Our starting design was a nanobody of 126 residues, modelled against a sequence from SecD, a preprotein translocase subunit of Pseudomonadota. All structures and binding outcomes here were computed, and none was measured.

The target: MKAQDLLPDNVNKGHFNNIEVRKGTVGAFLINAKVWLDSTSSTIQRHEAEQDIIEAIPALRALGLFDILDVREHALKALIQSQ

The starting binder: EVQLVESGGGVVQPGGSLRLSCAASGFTFNKSLMYWYRQAAGIERELIASILSSGNAGYVKSVKGRFTISRDNSENTMYLQMNSLRAEDTGLYYCAKRPPNIGAGASPGEPREVYWGQGTLVTVSS

A model of the two together, with the target as the first chain:
Amino acid sequence: MKAQDLLPDNVNKGHFNNIEVRKGTVGAFLINAKVWLDSTSSTIQRHEAEQDIIEAIPALRALGLFDILDVREHALKALIQSQ
Amino acid sequence: EVQLVESGGGVVQPGGSLRLSCAASGFTFNKSLMYWYRQAAGIERELIASILSSGNAGYVKSVKGRFTISRDNSENTMYLQMNSLRAEDTGLYYCAKRPPNIGAGASPGEPREVYWGQGTLVTVSS
């Protein structure tokens, strides 16, 4: 199954277990996690990244991401588990 | 619907203090990242502070050490304590939030629509 079979190139959103999931959700999660963990990020940048990580968690769970993959970074894992 | 109502602005002399309030409704305040912005005449709105639902605060350099952002999640209210006020702090002060990013993650630096209050005017003059 290719990415376009789940969400065609002209469709940006779909539903998985009645949760709306936007195209690129996993990629955005990884980028936000990198900003959140980066020691050079400003406090405001960390706040925005943290908020975006938290808001993505229902969609990431609906996709089954954490049923298959484990977060190795301890602080990020703790953040996700607290949600 | 999201409603944000600022209050507490006024006229103060340099070196003085003011405390701004933001009453929030129409969303889950206790799970939301909240912001303060300000706007001087003829200038674009400037982000000055943000606060996570946990109470963790962040500031831009120009206000760090002088301003304190805080929140009371039980009252759906955010505050900005402004001390050691300067003439350059004069402007309209807005509380703000971004819409929830449900169903999709946003990349850092991506433009996002912001919900604004009406603003409260702060004038610092002798």

Numbering runs sequentially along each chain, without an antibody scheme. The nanobody sat mainly along one target helix. Its K31, L33, Y35, L47, S50, L52 and N56 gathered around the target's I44, H47, E48, E50 and Q51. From CDR3, R98 and R112 formed salt bridges with target E48 and D52, while other parts of that loop reached target R22, I31, N32 and E55.

## Round 1: G103V

We begin in CDR3, where G103 shared a backbone hydrogen bond with target R22. With valine there, the design was predicted to bind about as well, so the start remained the current lead. V103 lay against target K13, E20, V21 and R22 without that bond, perhaps an even trade.

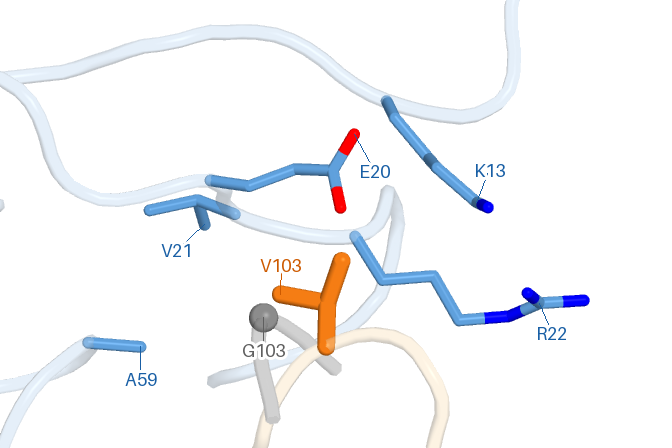
G103V beside target K13, E20, V21 and R22, with the old side chain gray, the new one orange and target residues blue. These views use one predicted model apiece and draw its polar contacts as dashes; the text goes by what most predictions agree on, which may be fewer bonds.

## Round 2: N56S

In CDR2, N56 made a backbone hydrogen bond to target H47. The swap to serine was predicted to stabilize the complex and was carried forward. S56 kept that bond and added another to H47, suggesting that a short hydroxyl side chain fits well beside the histidine. Elsewhere, binder G103 lost its bond to target R22.

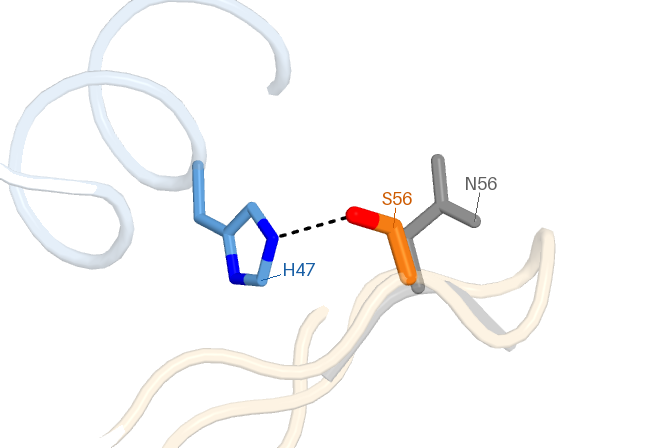
N56S next to target H47.

## Round 3: G105A

Alanine next replaced CDR3's G105, which only grazed target R22 and T25. Predicted binding hardly moved, and glycine stayed. A105 brushed target residues including A28, N32 and D52, apparently too lightly to matter.

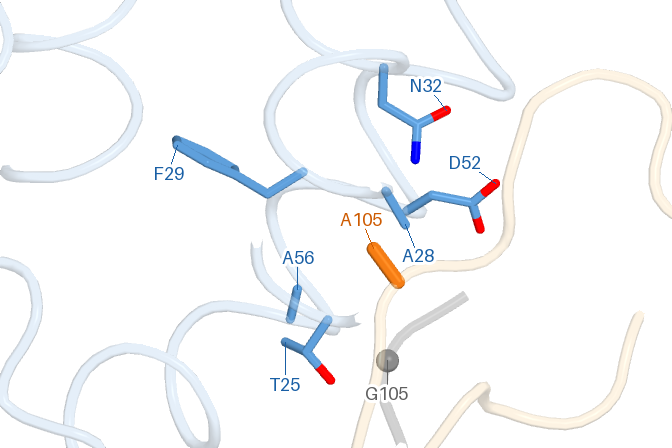
G105A among target T25, A28, F29, N32, D52 and A56.

## Round 4: L52P/S56R

Both swaps fell in CDR2, where L52 rested on target H47 and S56 hydrogen-bonded to it. This variant was expected to be a far weaker binder and was dropped. P52 still touched H47, but R56 kept only the backbone bond, and binder K31 and L33 lost their bonds to target Q51. Proline's rigidity, arginine's bulk or both may have shifted the loops.

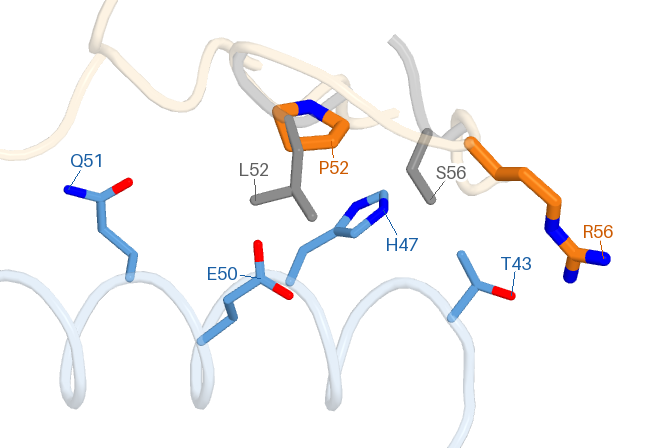
L52P/S56R with target T43, H47, E50 and Q51.

## Round 5: L52N/G58N

Here asparagines replaced CDR2's L52, against target H47, and G58, which skimmed target T43, I44 and H47. The pair was predicted to bind worse than the current lead. Yet N52 kept its H47 contact and hydrogen-bonded to target E50, while N58 settled against T43 and I44. Stripping water from two amides may have cost more than they gained, but the contacts alone do not explain the result.

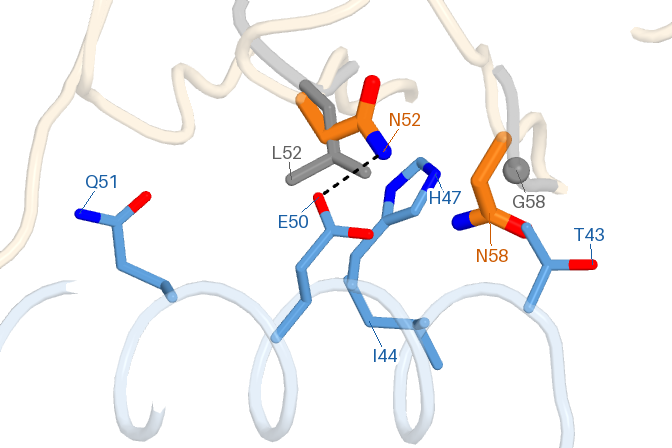
L52N/G58N with target T43, I44, H47, E50 and Q51.

## Round 6: L33N/G103Q

CDR1's L33 nestled against target H47, E48 and Q51, with a backbone bond to Q51, whereas CDR3's G103 lay loosely near target E20 to R22. Swapping them for asparagine and glutamine was predicted to destabilize the complex severely. The variant could not be placed reliably, so its contacts are unknown. Losing leucine's nonpolar packing is a plausible cause, though the two swaps cannot be separated.

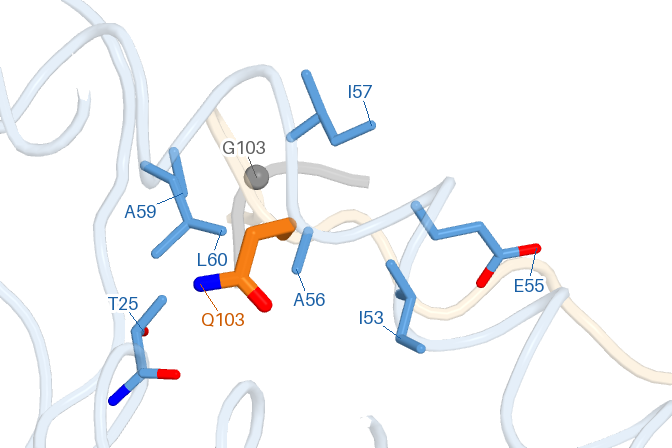
G103Q, laid onto the earlier design's pose, near target T25, E55, A56 and A59.

## Round 7: P99A/V114F

These swaps changed two CDR3 residues, P99 and V114, that had no lasting contact with the target. The result was expected to be a stronger binder and became the current lead. Neither A99 nor F114 engaged the target steadily, but binder G103 regained its backbone bond with target R22. An indirect effect on loop shape seems likely, and neither swap can take the credit alone.

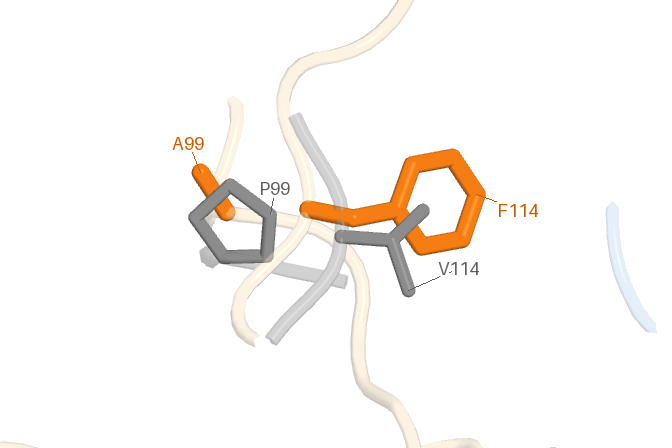
P99A/V114F, with no target residue near enough to draw.

## Round 8: L33V

Valine now replaced CDR1's L33, the leucine spanning target H47, E48 and Q51. The design was predicted to bind far worse, and leucine stayed. V33 reached only Q51, binder K31 lost its bond to that residue, and binder S56 no longer pressed against H47. New salt bridges from binder R98 to target E48 and E55 did not compensate. Valine is also nonpolar, so leucine's length and shape probably matter.

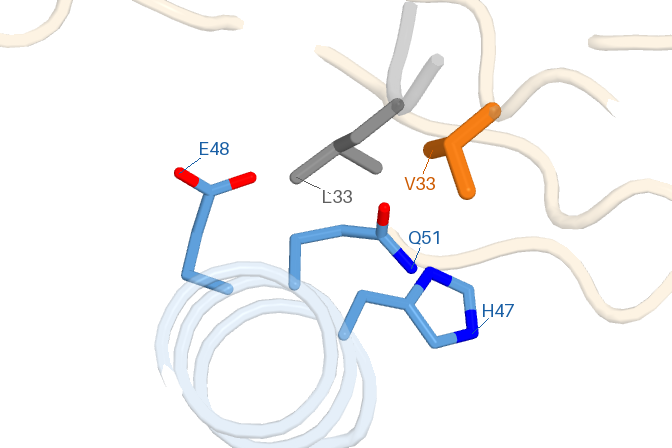
L33V facing target H47, E48 and Q51.

## Round 9: S107G

S107 in CDR3 made only glancing contact with target A28 and N32. Glycine there was predicted to destabilize the complex and was not kept. G107 just brushed target R22. Binder R98 gained contact with target Q51, but binder L33 and A106 lost their backbone bonds to target Q51 and N32, and binder P108 left target I31. Added flexibility may have let this version of the loop slip.

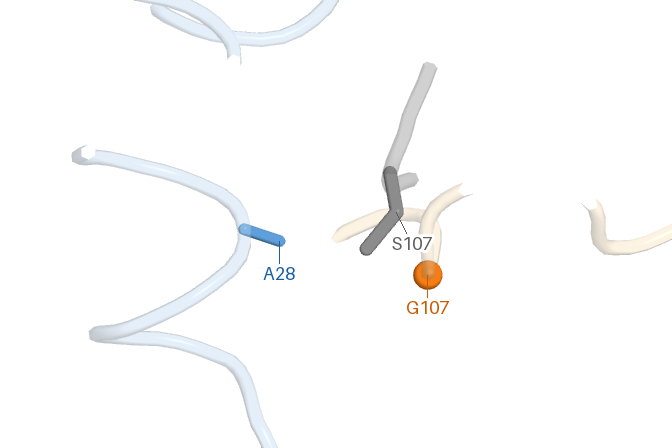
S107G near target A28, with the old binder laid onto the new pose.

## Round 10: S56L

Back in CDR2, leucine replaced S56, which both leaned on target H47 and hydrogen-bonded to it. A much weaker binder was expected, so serine remained. L56 retained only the backbone bond. Leucine is larger and has no hydroxyl, which supports the idea that this spot suits a small hydrogen-bonding side chain.

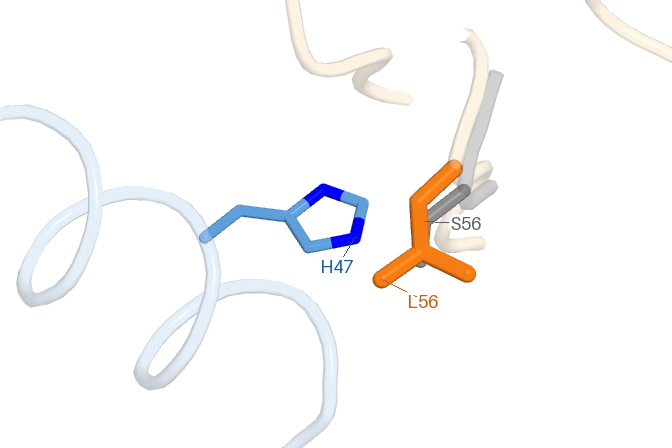
S56L next to target H47.

## Round 11: A104G

This swap removed the methyl group of CDR3's A104, a residue lying against target R22 and T25. The variant was predicted to bind better and took over as the current lead. G104 only skimmed target T25, A28, A56 and A59, and binder E110 lost a salt bridge with R22. However, binder R98 and N101 gained hydrogen bonds to the backbone of target E48 and D52, respectively, and N101 also packed against D52. Glycine probably let the loop settle more closely on the helix.

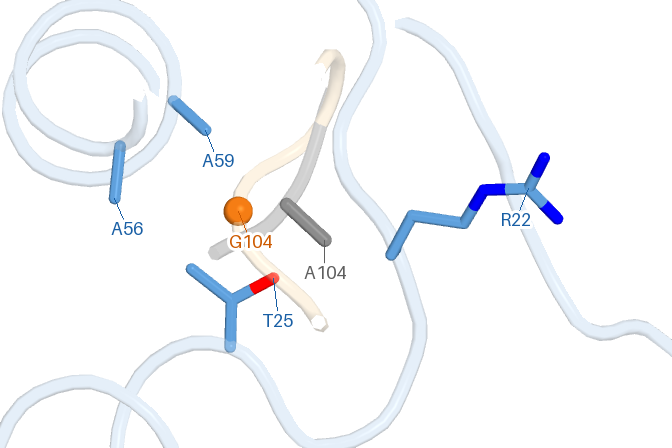
A104G with target R22, T25, A56 and A59.

## Round 12: S32I

In CDR1, S32 scarcely met target Q51. Isoleucine left the complex's predicted stability about the same and was not adopted. I32 only grazed target Q51 and E55, so its extra nonpolar surface presumably found little to cover.

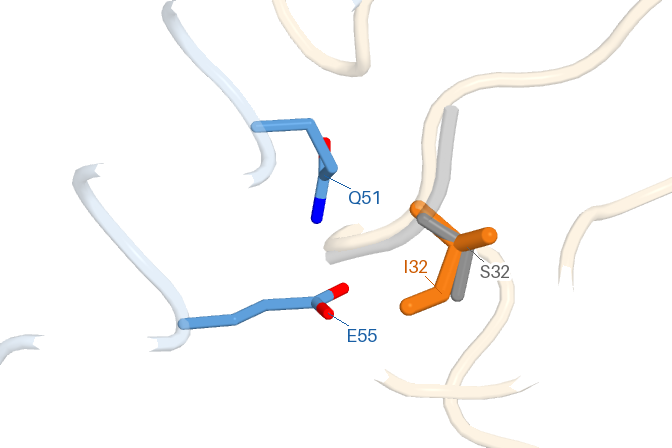
S32I near target Q51 and E55.

## Round 13: S107G

This swap returned in a loop now carrying G104, where S107 lightly touched target A28, I31 and N32. This time the design was predicted to bind about equally well, and the current lead stood. G107 stayed loosely beside A28 and N32. The contrast with round 9 suggests that a swap's cost can depend on the rest of its loop.

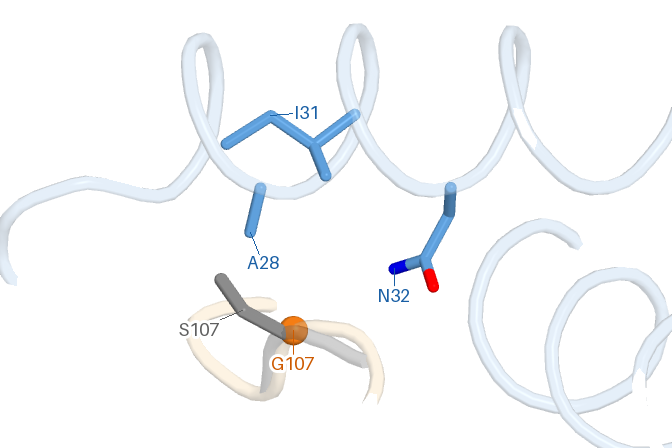
S107G with target A28, I31 and N32.

## Round 14: G104Y/G105T

Tyrosine and threonine replaced adjacent CDR3 glycines that made faint contacts around target T25 and A28. Together they were predicted to destabilize the complex, and both glycines stayed. The new residues each rested on target R22, but binder N101 lost its bond and packing with target D52, and binder I102 came off target E20. The larger side chains may have pushed the loop out of position.

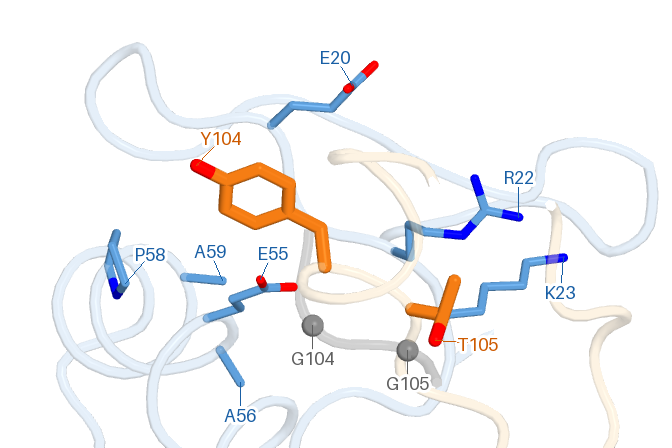
G104Y/G105T with target E20, R22, K23, E55 and A59.

## Round 15: G104Y/S107G

This pair changed CDR3's G104, loosely near target T25 and A56, and S107, loosely near target I31 and N32. The variant was expected to be a weaker binder and was set aside. Y104 lay against target N12, G107 brushed target A28, and binder N101 lost its bond to target D52 and its packing on D52 and E55. Since S107G alone changed little in this lead, tyrosine is the likelier cause.

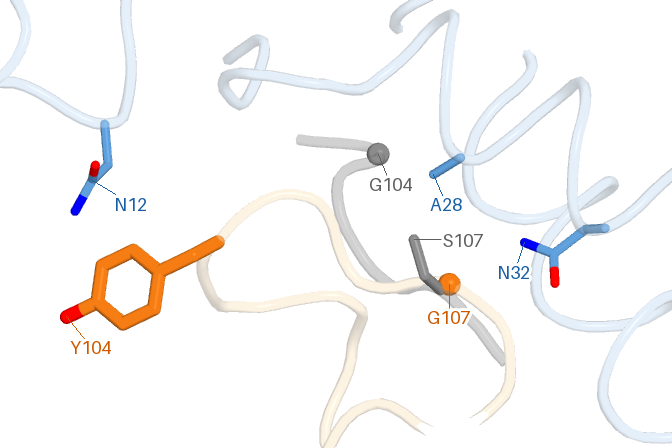
G104Y/S107G near target N12, A28 and N32, with the old binder laid onto the new pose.

## Round 16: P108S

CDR3's P108 sat against target I31, N32 and V35. With serine in its place, the design was predicted to bind worse, so proline stayed. S108 made backbone bonds to target N32 and D52 and touched target A49. Binder R98 gained contacts with target Q51 and E55, but it and binder Y35 stopped packing against target E48, and binder N101 lost its D52 bond. Proline's ring probably both covers a nonpolar patch and braces the loop.

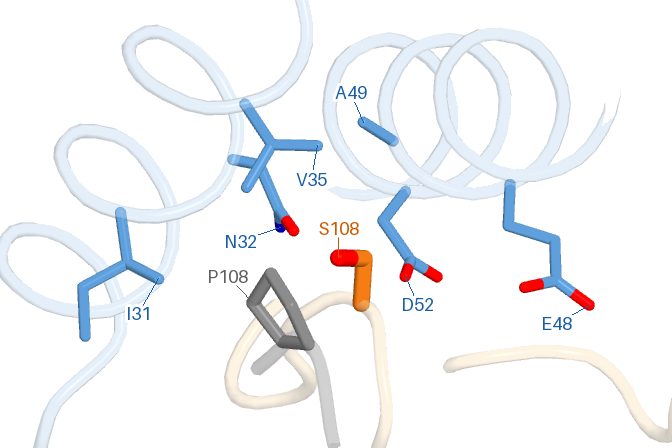
P108S with target I31, N32, V35, E48, A49 and D52.

## What this target wants

The best design overall came from round 11 and carried N56S/P99A/A104G/V114F. It was predicted to bind far better than the start, with a confidently modelled interface.

Its sequence: EVQLVESGGGVVQPGGSLRLSCAASGFTFNKSLMYWYRQAAGIERELIASILSSGSAGYVKSVKGRFTISRDNSENTMYLQMNSLRAEDTGLYYCAKRAPNIGGGASPGEPREFYWGQGTLVTVSS

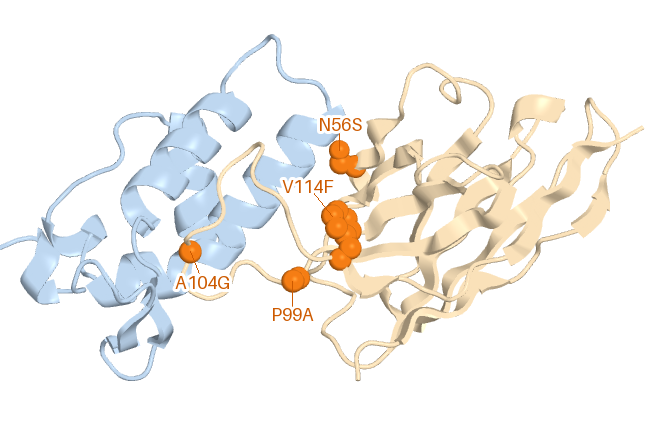
The whole final complex, with the target pale blue, the binder pale orange and side chains that differ from the start as orange spheres.

So what should we take away? The predictions favor a close fit around target H47, E48 and Q51. On the binder, that means leucine at 33 and a small hydrogen-bonding serine at 56, supported by K31, Y35, S50 and L52. In CDR3, they favor glycine at 104, proline at 108 against target I31 and V35, and A99 with F114 as a pair. Binder R98, N101 and R112 met the acidic stretch of target E48, D52 and E55, though no swap tested them.

The predictions argue against shortening binder L33, putting bulk at 56 or probably 104, and trading P108 for serine. Both pairs that replaced L52 also fared worse. Above all, they favor judging a swap by the whole interface, because a side chain that gained contacts often did so while its neighbours lost theirs.